# A nanobody against an ABC transporter domain, substitution by substitution

A phenylalanine on a helix, its ring a potential partner for nonpolar side chains, was the landmark of this site on the target, a bacterial ABC transporter domain-containing protein.

Target sequence: MIEVNDLHKSFGKVKVLNGIHLEYHPGKIYGLVGENGAGKTTLFNCIMGIYDYTGSITKSKTLKTGYLSASSFFYSQITGLEHLEFCMKAKGLPVNTPTIQHLNEIFQLPLDRYAAEYSTGMKKKLGFMALLLQDNDVFILDEPFNGVDLKGCILMKRLIRQLKAKEKTVIISSHLIASLREICDIIHYLNEGVIYKEYHEETTEEIEEDILCNTKS

Starting nanobody (VHH): QVQLVESGGGLVQAGGSLRLSCAASGFTFRIGVTGWYRQAPGKQRELVAAILSNGFIFYADFVKGRFTISRGNAKNTVYLQMNSLSVEDTAVYYCATAANPQSFFSEHGYWGQGTQVTVSS

In silico complex, binder last:
């Protein structure tokens, strides 16, 4: 469980998070929707312990959290395999090439090729695969479906549902409500640094109408 | 403002040594990984070495034990000792850092301006 209480974050005089209250529980898939610049990435970096903040974020010290960035660019000539090995070592895990190869029976990535040569969708699959190998309890996925082909999205959604079934916590951000409605149990709307509302059973259309009627411009 | 400043580059004879330094400043977050990339003329940027906050060190295969990355904890500085240099090592060497190691290979990482290393035969 992750509990966020009265979370504030500013960069100089720019207030980005203005009192966030959230709870994330095992066995659920959470959606975070908001416009670009609404504070989604800032919130994730606070939860990851990357940014300082005021207020509180309470979680077990043994809780392993993985973060899949929205970015899909690689500057280096590093192979897919080297990237996975690096990510496992970053979490203090031993590298086990047979385990990586077994998992790749699902993803079918050309691990001997440079990651910079991968399509956007292949890069996102590589990043998600790294999170699976890192033995995480919490999966924060920032725009994970953007640029991914149909088969890739089907595969990722199936795996995300399996993570829920294993009592993992999954948090998915998007600027597109329809993308979240299909898979998320609960959707939070982040607007102007606060959680405006929490949606449970509302349809995509109902959520969109609520946003238009209750937020200006 | 995040800044990474490389130094220690220059001209060296084949078989010689250089020591590169990267000084980091302006960071408001915990640095999770720091390392070195290089880019030779007409080639893509490639990883040379990285050191993680947990002490894990990664070297590219072409290093073959010739280079050593290290950290000066009190100075917020990372070093690359380069020995047994050859003409193929001629490149601009960039320092890079990230809070999250997975970001180290992406455009969301932080980069220095680079320092030229030229190895003559």
């Amino acid at each position: 469980m992750i509990e966020v209480n009265d979370l504030h974050k500013s960069f100089g005089k720019v207030k980005v998070l203005n009192g966030i209250h959230l709870e994330y529980h095992p066995g659920k898939i959470y959606g975070l929707v908001g416009e670009n610049g609404a504070g989604k990435t800032t919130l994730f970096n606070c939860i990851m312990g990357i940014y300082d903040y005021t207020g509180s974020i309470t979680k077990s010290k043994t809780l392993k959290t993985g973060y899949l960035s929205a970015s899909s660019f690689f500057y280096s000539q590093i192979t897919g395999l080297e990237h996975l090995e690096f990510c496992m070592k970053a979490k203090g895990l031993p590298v086990n090439t047979p385990t990586i190869q077994h998992l790749n029976e699902i993803f079918q990535l050309p691990l001997d090729r440079y990651a910079a040569e991968y399509s956007t969708g292949m890069k996102k699959k590589l990043g998600f695969m790294a999170l699976l190998l890192q033995d995480n309890d919490v999966f924060i996925l920032d725009e994970p479906f953007n640029g991914v082909d149909l088969k890739g999205c089907i595969l990722m959604k199936r795996l995300i549902r399996q993570l829920k079934a294993k009592e993992k916590t999954v948090i998915i951000s998007s600027h597109l409500i329809a993308s979240l409605r299909e898979i998320c149990d609960i959707i939070h709307y982040l607007n102007e640094g606060v959680i405006y509302k929490e949606y449970h059973e509302e349809t995509t259309e109902e959520i969109e109408e609520d946003i238009l009627c209750n937020t200006k411009s | 403002q995040v800044q990474l400043v490389e130094s220690g580059g220059g001209l060296v004879q084949a078989g010689g040594s250089l020591r590169l330094s990267c000084a980091a400043s302006g960071f408001t977050f915990r640095i999770g990984v720091t390392g070195w990339y290089r880019q030779a003329p007409g080639k893509q940027r490639e990883l040379v070495a990285a050191i993680l906050s947990n002490g894990f060190i990664f070297y590219a295969d072409f290093v073959k034990g010739r280079f050593t990355i290290s950290r000066g904890n009190a100075k917020n500085t990372v070093y690359l000792q380069m020995n047994s240099l050859s003409v193929e090592d001629t490149a601009v060497y960039y320092c890079a850092t990230a809070a999250n190691p997975q970001s180290f290979f992406s455009e969301h990482g932080y980069w220095g301006q680079g320092t030229q290393v030229t190895v003559s035969s």

That residue was target F86, and a nearby loop carried three more aromatics, F73, F74 and Y75. Numbering runs sequentially along each chain, not by an antibody scheme. Nothing was measured in a lab: every structure and outcome was computed.

Each design was made from the running best, initially the starting nanobody. Its placement on the target was uncertain, so its contacts were unknown.

## Design 1: E107D

Binder E107 in CDR3 was shortened by one methylene, keeping its charge. The predicted consequence for complex formation was negligible, and the substitution was not kept. D107 hydrogen-bonded to target S69 and lay against S71, with no evident benefit.

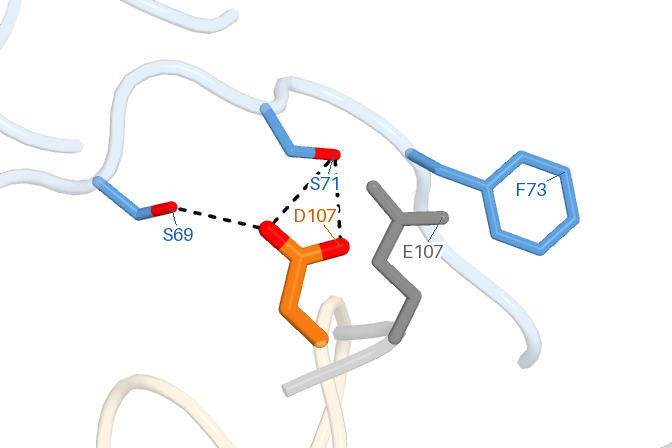
E107D near target S69, S71 and F73, with the old binder overlaid on the new pose, the old side chain gray, the new orange and target residues blue. These views use one predicted model apiece and draw its polar contacts as dashes; only those that persist from model to model count as bonds in the text.

## Design 2: V33A

Binder V33 in CDR1 was trimmed to alanine. The nanobody was predicted to bind about as before, so valine stayed. A33 made no consistent target contact.

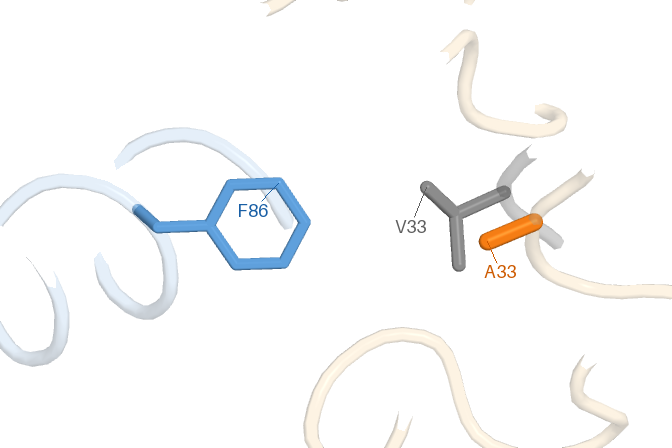
V33A beside target F86.

## Design 3: Q102M

Binder Q102 in CDR3 traded its amide for a nonpolar thioether. This was modelled as an affinity-reducing change and dropped. The pose remained uncertain, so no contact explained the loss.

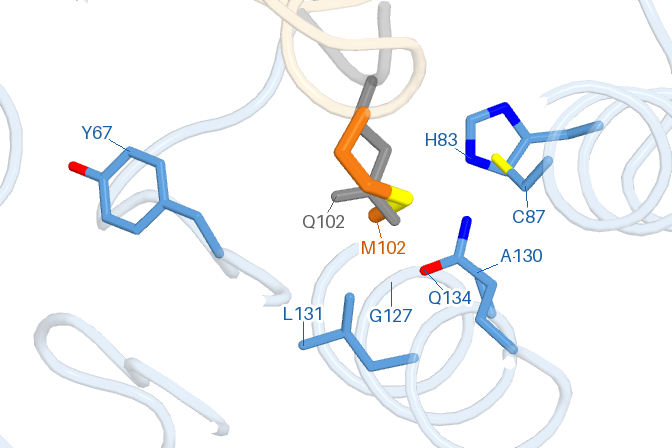
Q102M among target residues including Y67, G127, L131 and Q134.

## Design 4: R30S

Binder R30 in CDR1 became a small, neutral serine. Relative to the running best, this seemed to leave predicted complex formation unaffected, and arginine stayed. S30 had no stable target partner.

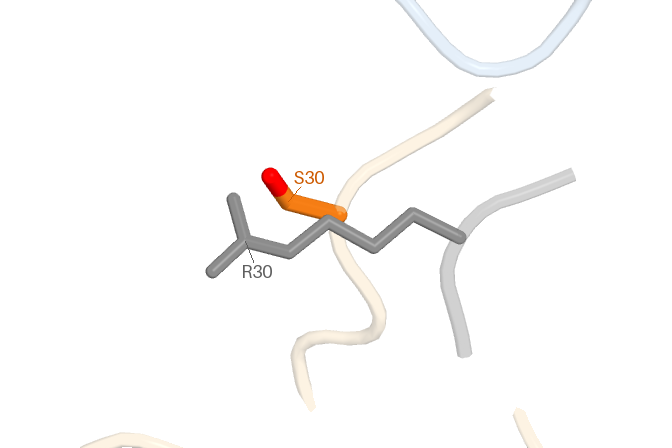
R30S, with no target residue close enough to draw.

## Design 5: F29L/H108E

Binder F29 in CDR1 lost its ring, and H108 in CDR3 became acidic. With both in the binder, predicted affinity fell, and neither was kept. No reliable pose emerged, and their effects could not be separated.

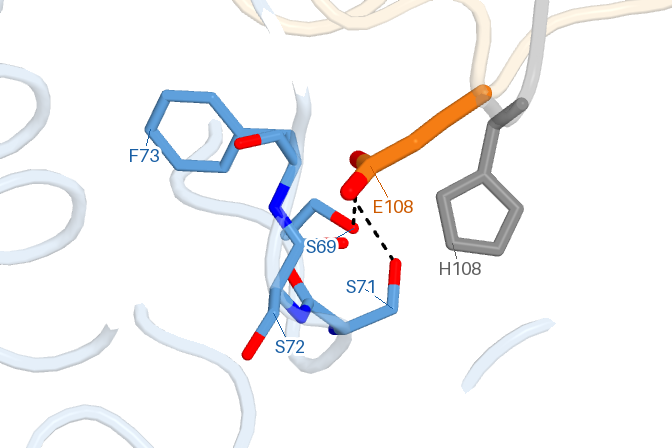
H108E near target S69, S71, S72 and F73.

## Design 6: H108S

Binder H108 alone became serine. The modelled complex was essentially no different in strength, so histidine stayed. S108 only grazed target Y75.

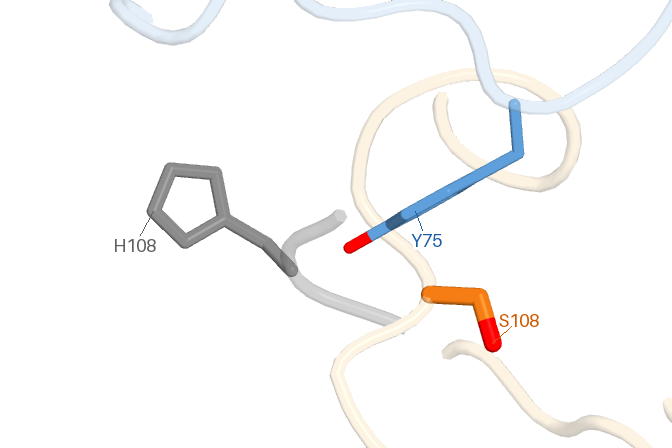
H108S near target Y75, with the old binder overlaid on the new pose.

## Design 7: F105S

Binder F105 in CDR3 exchanged its phenyl ring for a hydroxyl. The predicted consequence was a loss in complex formation, and phenylalanine stayed. Losing nonpolar surface may have mattered, but there was no dependable pose to show it.

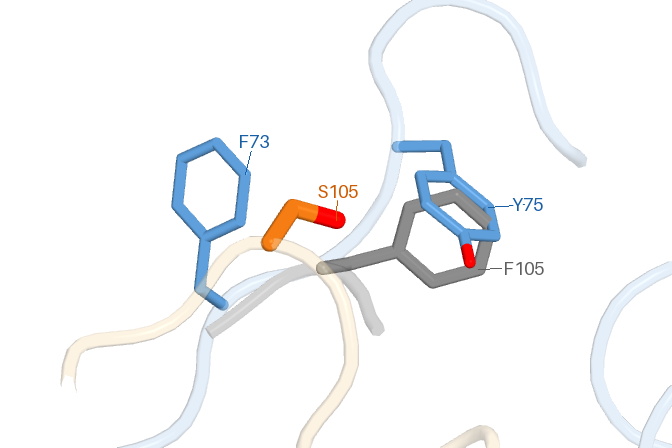
F105S near target F73 and Y75, with the old binder overlaid on the new pose.

## Design 8: P101A

Binder P101 in CDR3 became alanine, freeing its backbone. The nanobody was now expected to bind less readily, and the design was discarded. Its placement remained unresolved.

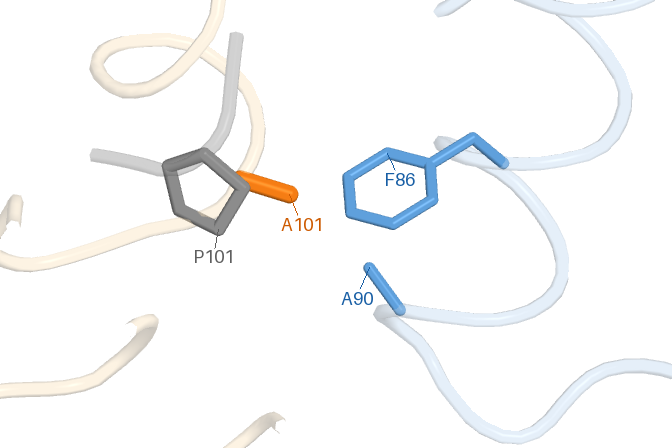
P101A beside target F86 and A90.

## Design 9: P101I

The same proline became a bulkier isoleucine. This was computed to be affinity-reducing and was dropped, again without a reliable pose. Since small and large replacements both lost ground, proline's constraint on the loop may have mattered more than size.

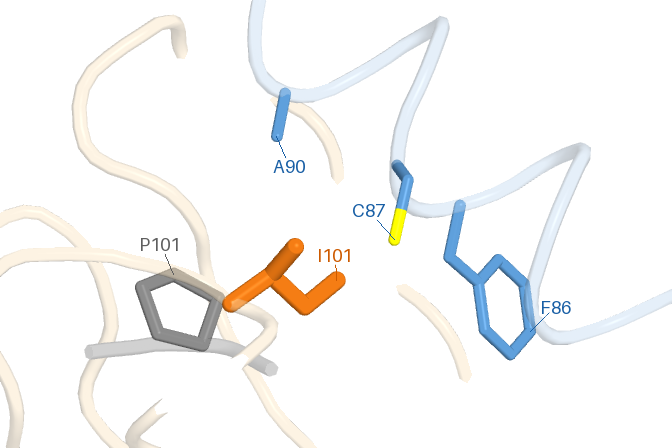
P101I beside target F86, C87 and A90.

## Design 10: L52A

Binder L52 in CDR2, its contacts likewise unknown, was cut back to alanine. Relative to the running best, this was predicted to favor complex formation greatly, and it was carried forward. The nanobody now had a defined pose, with A52 against target A90. A methyl probably allowed a close approach to the helix that leucine had obstructed.

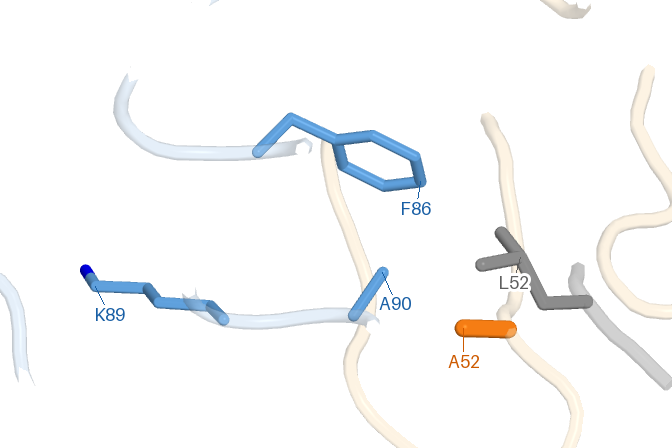
L52A beside target F86, K89 and A90.

## Design 11: F105Y

Binder F105, which packed against target F74, I78 and F86 and shared a backbone hydrogen bond with Y75, became tyrosine. Predicted affinity fell, so phenylalanine stayed.

Y105 kept all those contacts, but its hydroxyl may have been costly to bury among nonpolar residues. Elsewhere, binder I31 and L47 gained contacts with target G49 and S76, while binder F29 and N54 lost their packing with target I50 and A90.

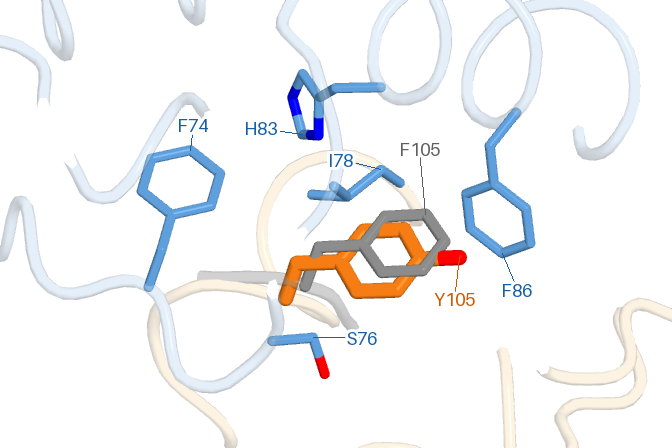
F105Y among target F74, S76, I78, H83 and F86.

## Design 12: S106D/H108F

In CDR3, binder S106, resting on target F74, became aspartate, and H108, without a steady partner, became phenylalanine. When both were introduced, the modelled complex was far weaker, and the pair was rejected.

D106 still met target F74, and F108 found no partner. Binder Y110 gained a hydrogen bond to target Y51, but binder F105 lost its backbone bond to target Y75, and binder F29 left target I50. A carboxylate against an aromatic ring may have been unfavorable, though neither substitution was tested alone.

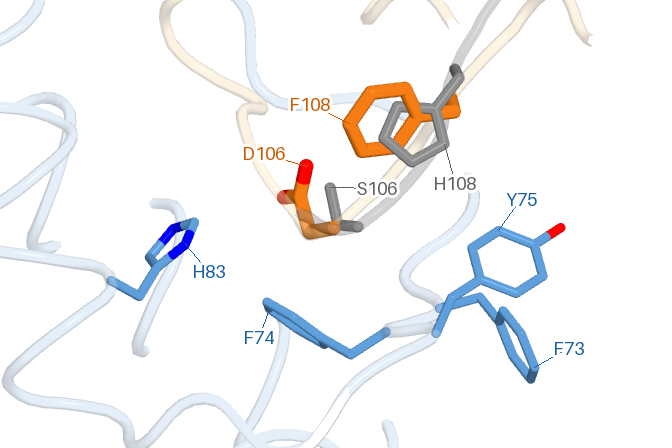
S106D/H108F near target F73, F74, Y75 and H83.

## Design 13: N100H

Binder N100 in CDR3, which only brushed target M48, became histidine. This made no appreciable difference to predicted complex formation and was not kept. H100 skimmed target M48, I50 and T65, probably too lightly to matter.

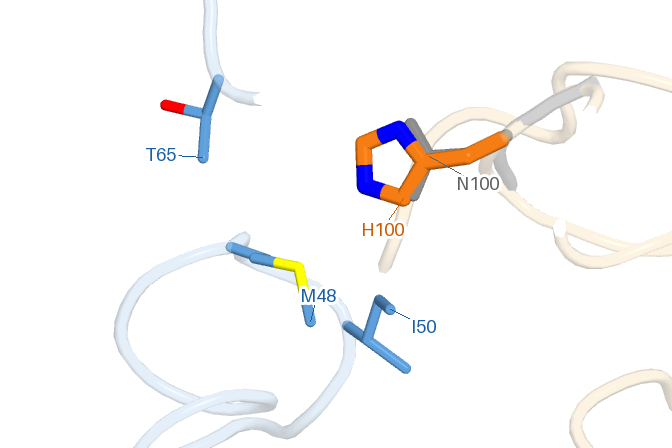
N100H near target M48, I50 and T65.

## Design 14: F105I

Binder F105, seated among target F74, I78 and F86, became isoleucine. The nanobody was predicted to bind less readily, and phenylalanine stayed.

I105 kept those neighbors and added target H83, but lost the backbone bond to Y75. Binder R45 and H108 gained contacts with target Y75, and binder S106 with target F73, while binder F29 left target I50. Taken with serine and tyrosine, this suggested a preference for a flat, wholly nonpolar ring.

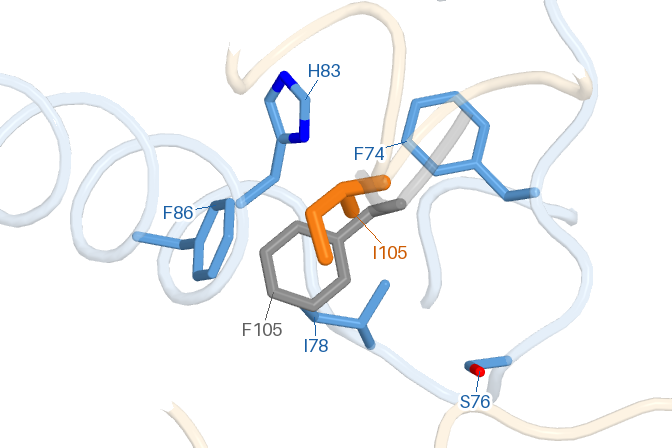
F105I among target F74, S76, I78, H83 and F86.

## Design 15: S103L/E107G

In CDR3, binder S103, with no steady contact, became leucine, and E107, lightly touching target S71, F73 and Y75, became glycine. The pair was modelled as affinity-enhancing and joined L52A in the running best.

L103 grazed target I50 and Y67, and G107 had no lasting contact. Binder A52 and F62 gained packing with target F86 and Q77, while binder P101 left target A90 and K91. Added nonpolar surface or a more flexible loop may have let the nanobody resettle, but neither substitution could be credited alone.

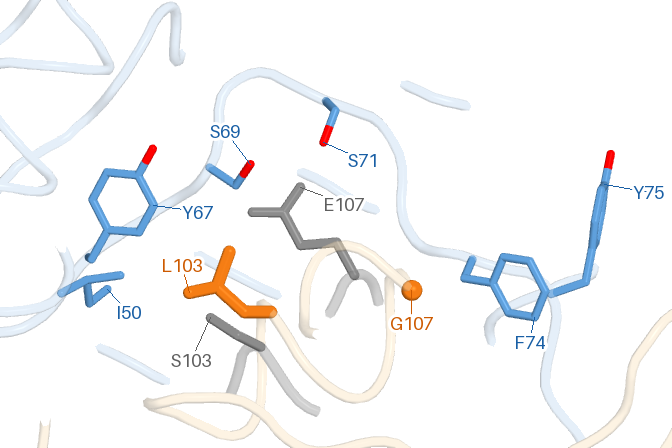
S103L/E107G near target residues including I50, Y67, S71 and Y75.

## Design 16: S106R

Binder S106, now only brushing target F73 and F74, became arginine. Relative to the running best, this was predicted to favor complex formation, and it was kept.

R106 packed against both rings and hydrogen-bonded to the backbone of target S71 and K123. Binder Q102 also gained packing and a hydrogen bond with the backbone of target G127. Arginine probably suited the spot because its long stem could lie along the aromatics while its tip reached carbonyls beyond serine's range.

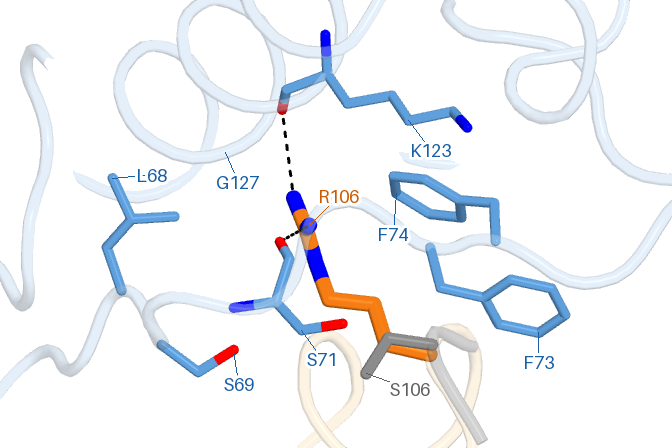
S106R among target residues including S71, F73, F74, K123 and G127.

## Design 17: R106Y

Binder R106, bridging the target's aromatic loop and K123 backbone, became tyrosine. With this in the binder, predicted affinity fell, so arginine stayed.

Y106 packed against target S72, Y75 and K123 and hydrogen-bonded to the backbone of F73, K123 and G127. However, binder Q102 moved from target G127 to L131 and Q134, and binder F105 lost its backbone bond to target Y75. The rigid ring apparently made its contacts at its neighbors' expense.

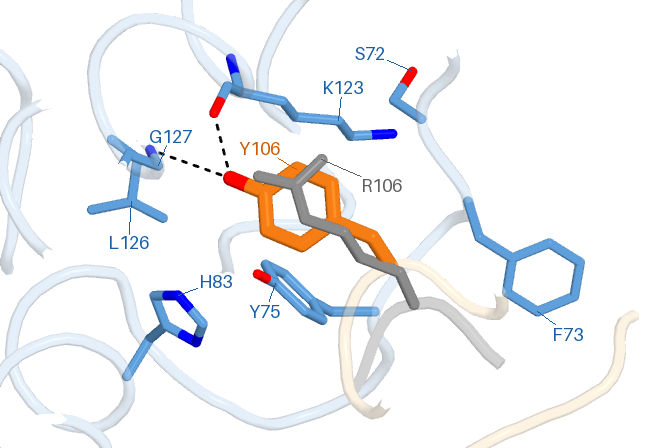
R106Y among target residues including S72, F73, Y75, K123 and G127.

## The final design

The best overall was design 16, carrying L52A/S103L/S106R/E107G. It was predicted to bind far better than the start, with a confidently modelled interface.

Final sequence: QVQLVESGGGLVQAGGSLRLSCAASGFTFRIGVTGWYRQAPGKQRELVAAIASNGFIFYADFVKGRFTISRGNAKNTVYLQMNSLSVEDTAVYYCATAANPQLFFRGHGYWGQGTQVTVSS

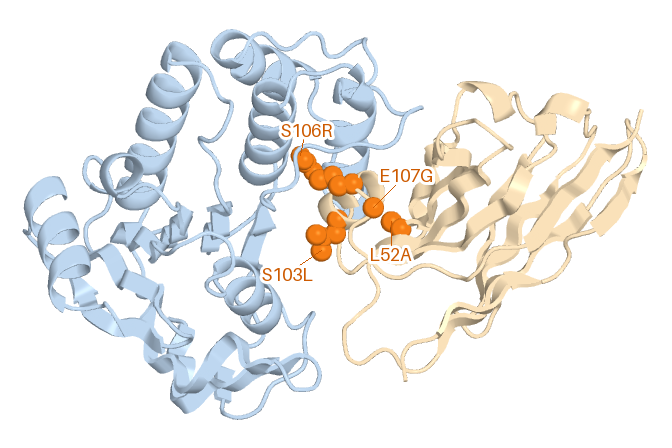
The final complex, with the target pale blue, the binder pale orange and side chains that differ from the start as orange spheres.

## What this target wanted from a binder

The predictions favored a close nonpolar fit around target F86, supplied by binder V33, A50, A52, F56, F58, P101 and F105. The binder's framework contributed too, with Y37, R45 and W111 against target Y75, and E46, A60 and F62 against target Q77.

On the binder, they favored a small side chain at 52, proline at 101, phenylalanine at 105, and a long, flexible hydrogen-bond donor, arginine, at 106. Glutamine was preferred to methionine at 102, and L103 and G107 were supported only as a pair.

The changes to avoid were restoring leucine's bulk at 52, replacing P101 or F105, placing tyrosine at 106, and the pairs F29L/H108E and S106D/H108F. Every design that lost the backbone bond between binder position 105 and target Y75 was predicted to bind more weakly, whatever contacts it gained.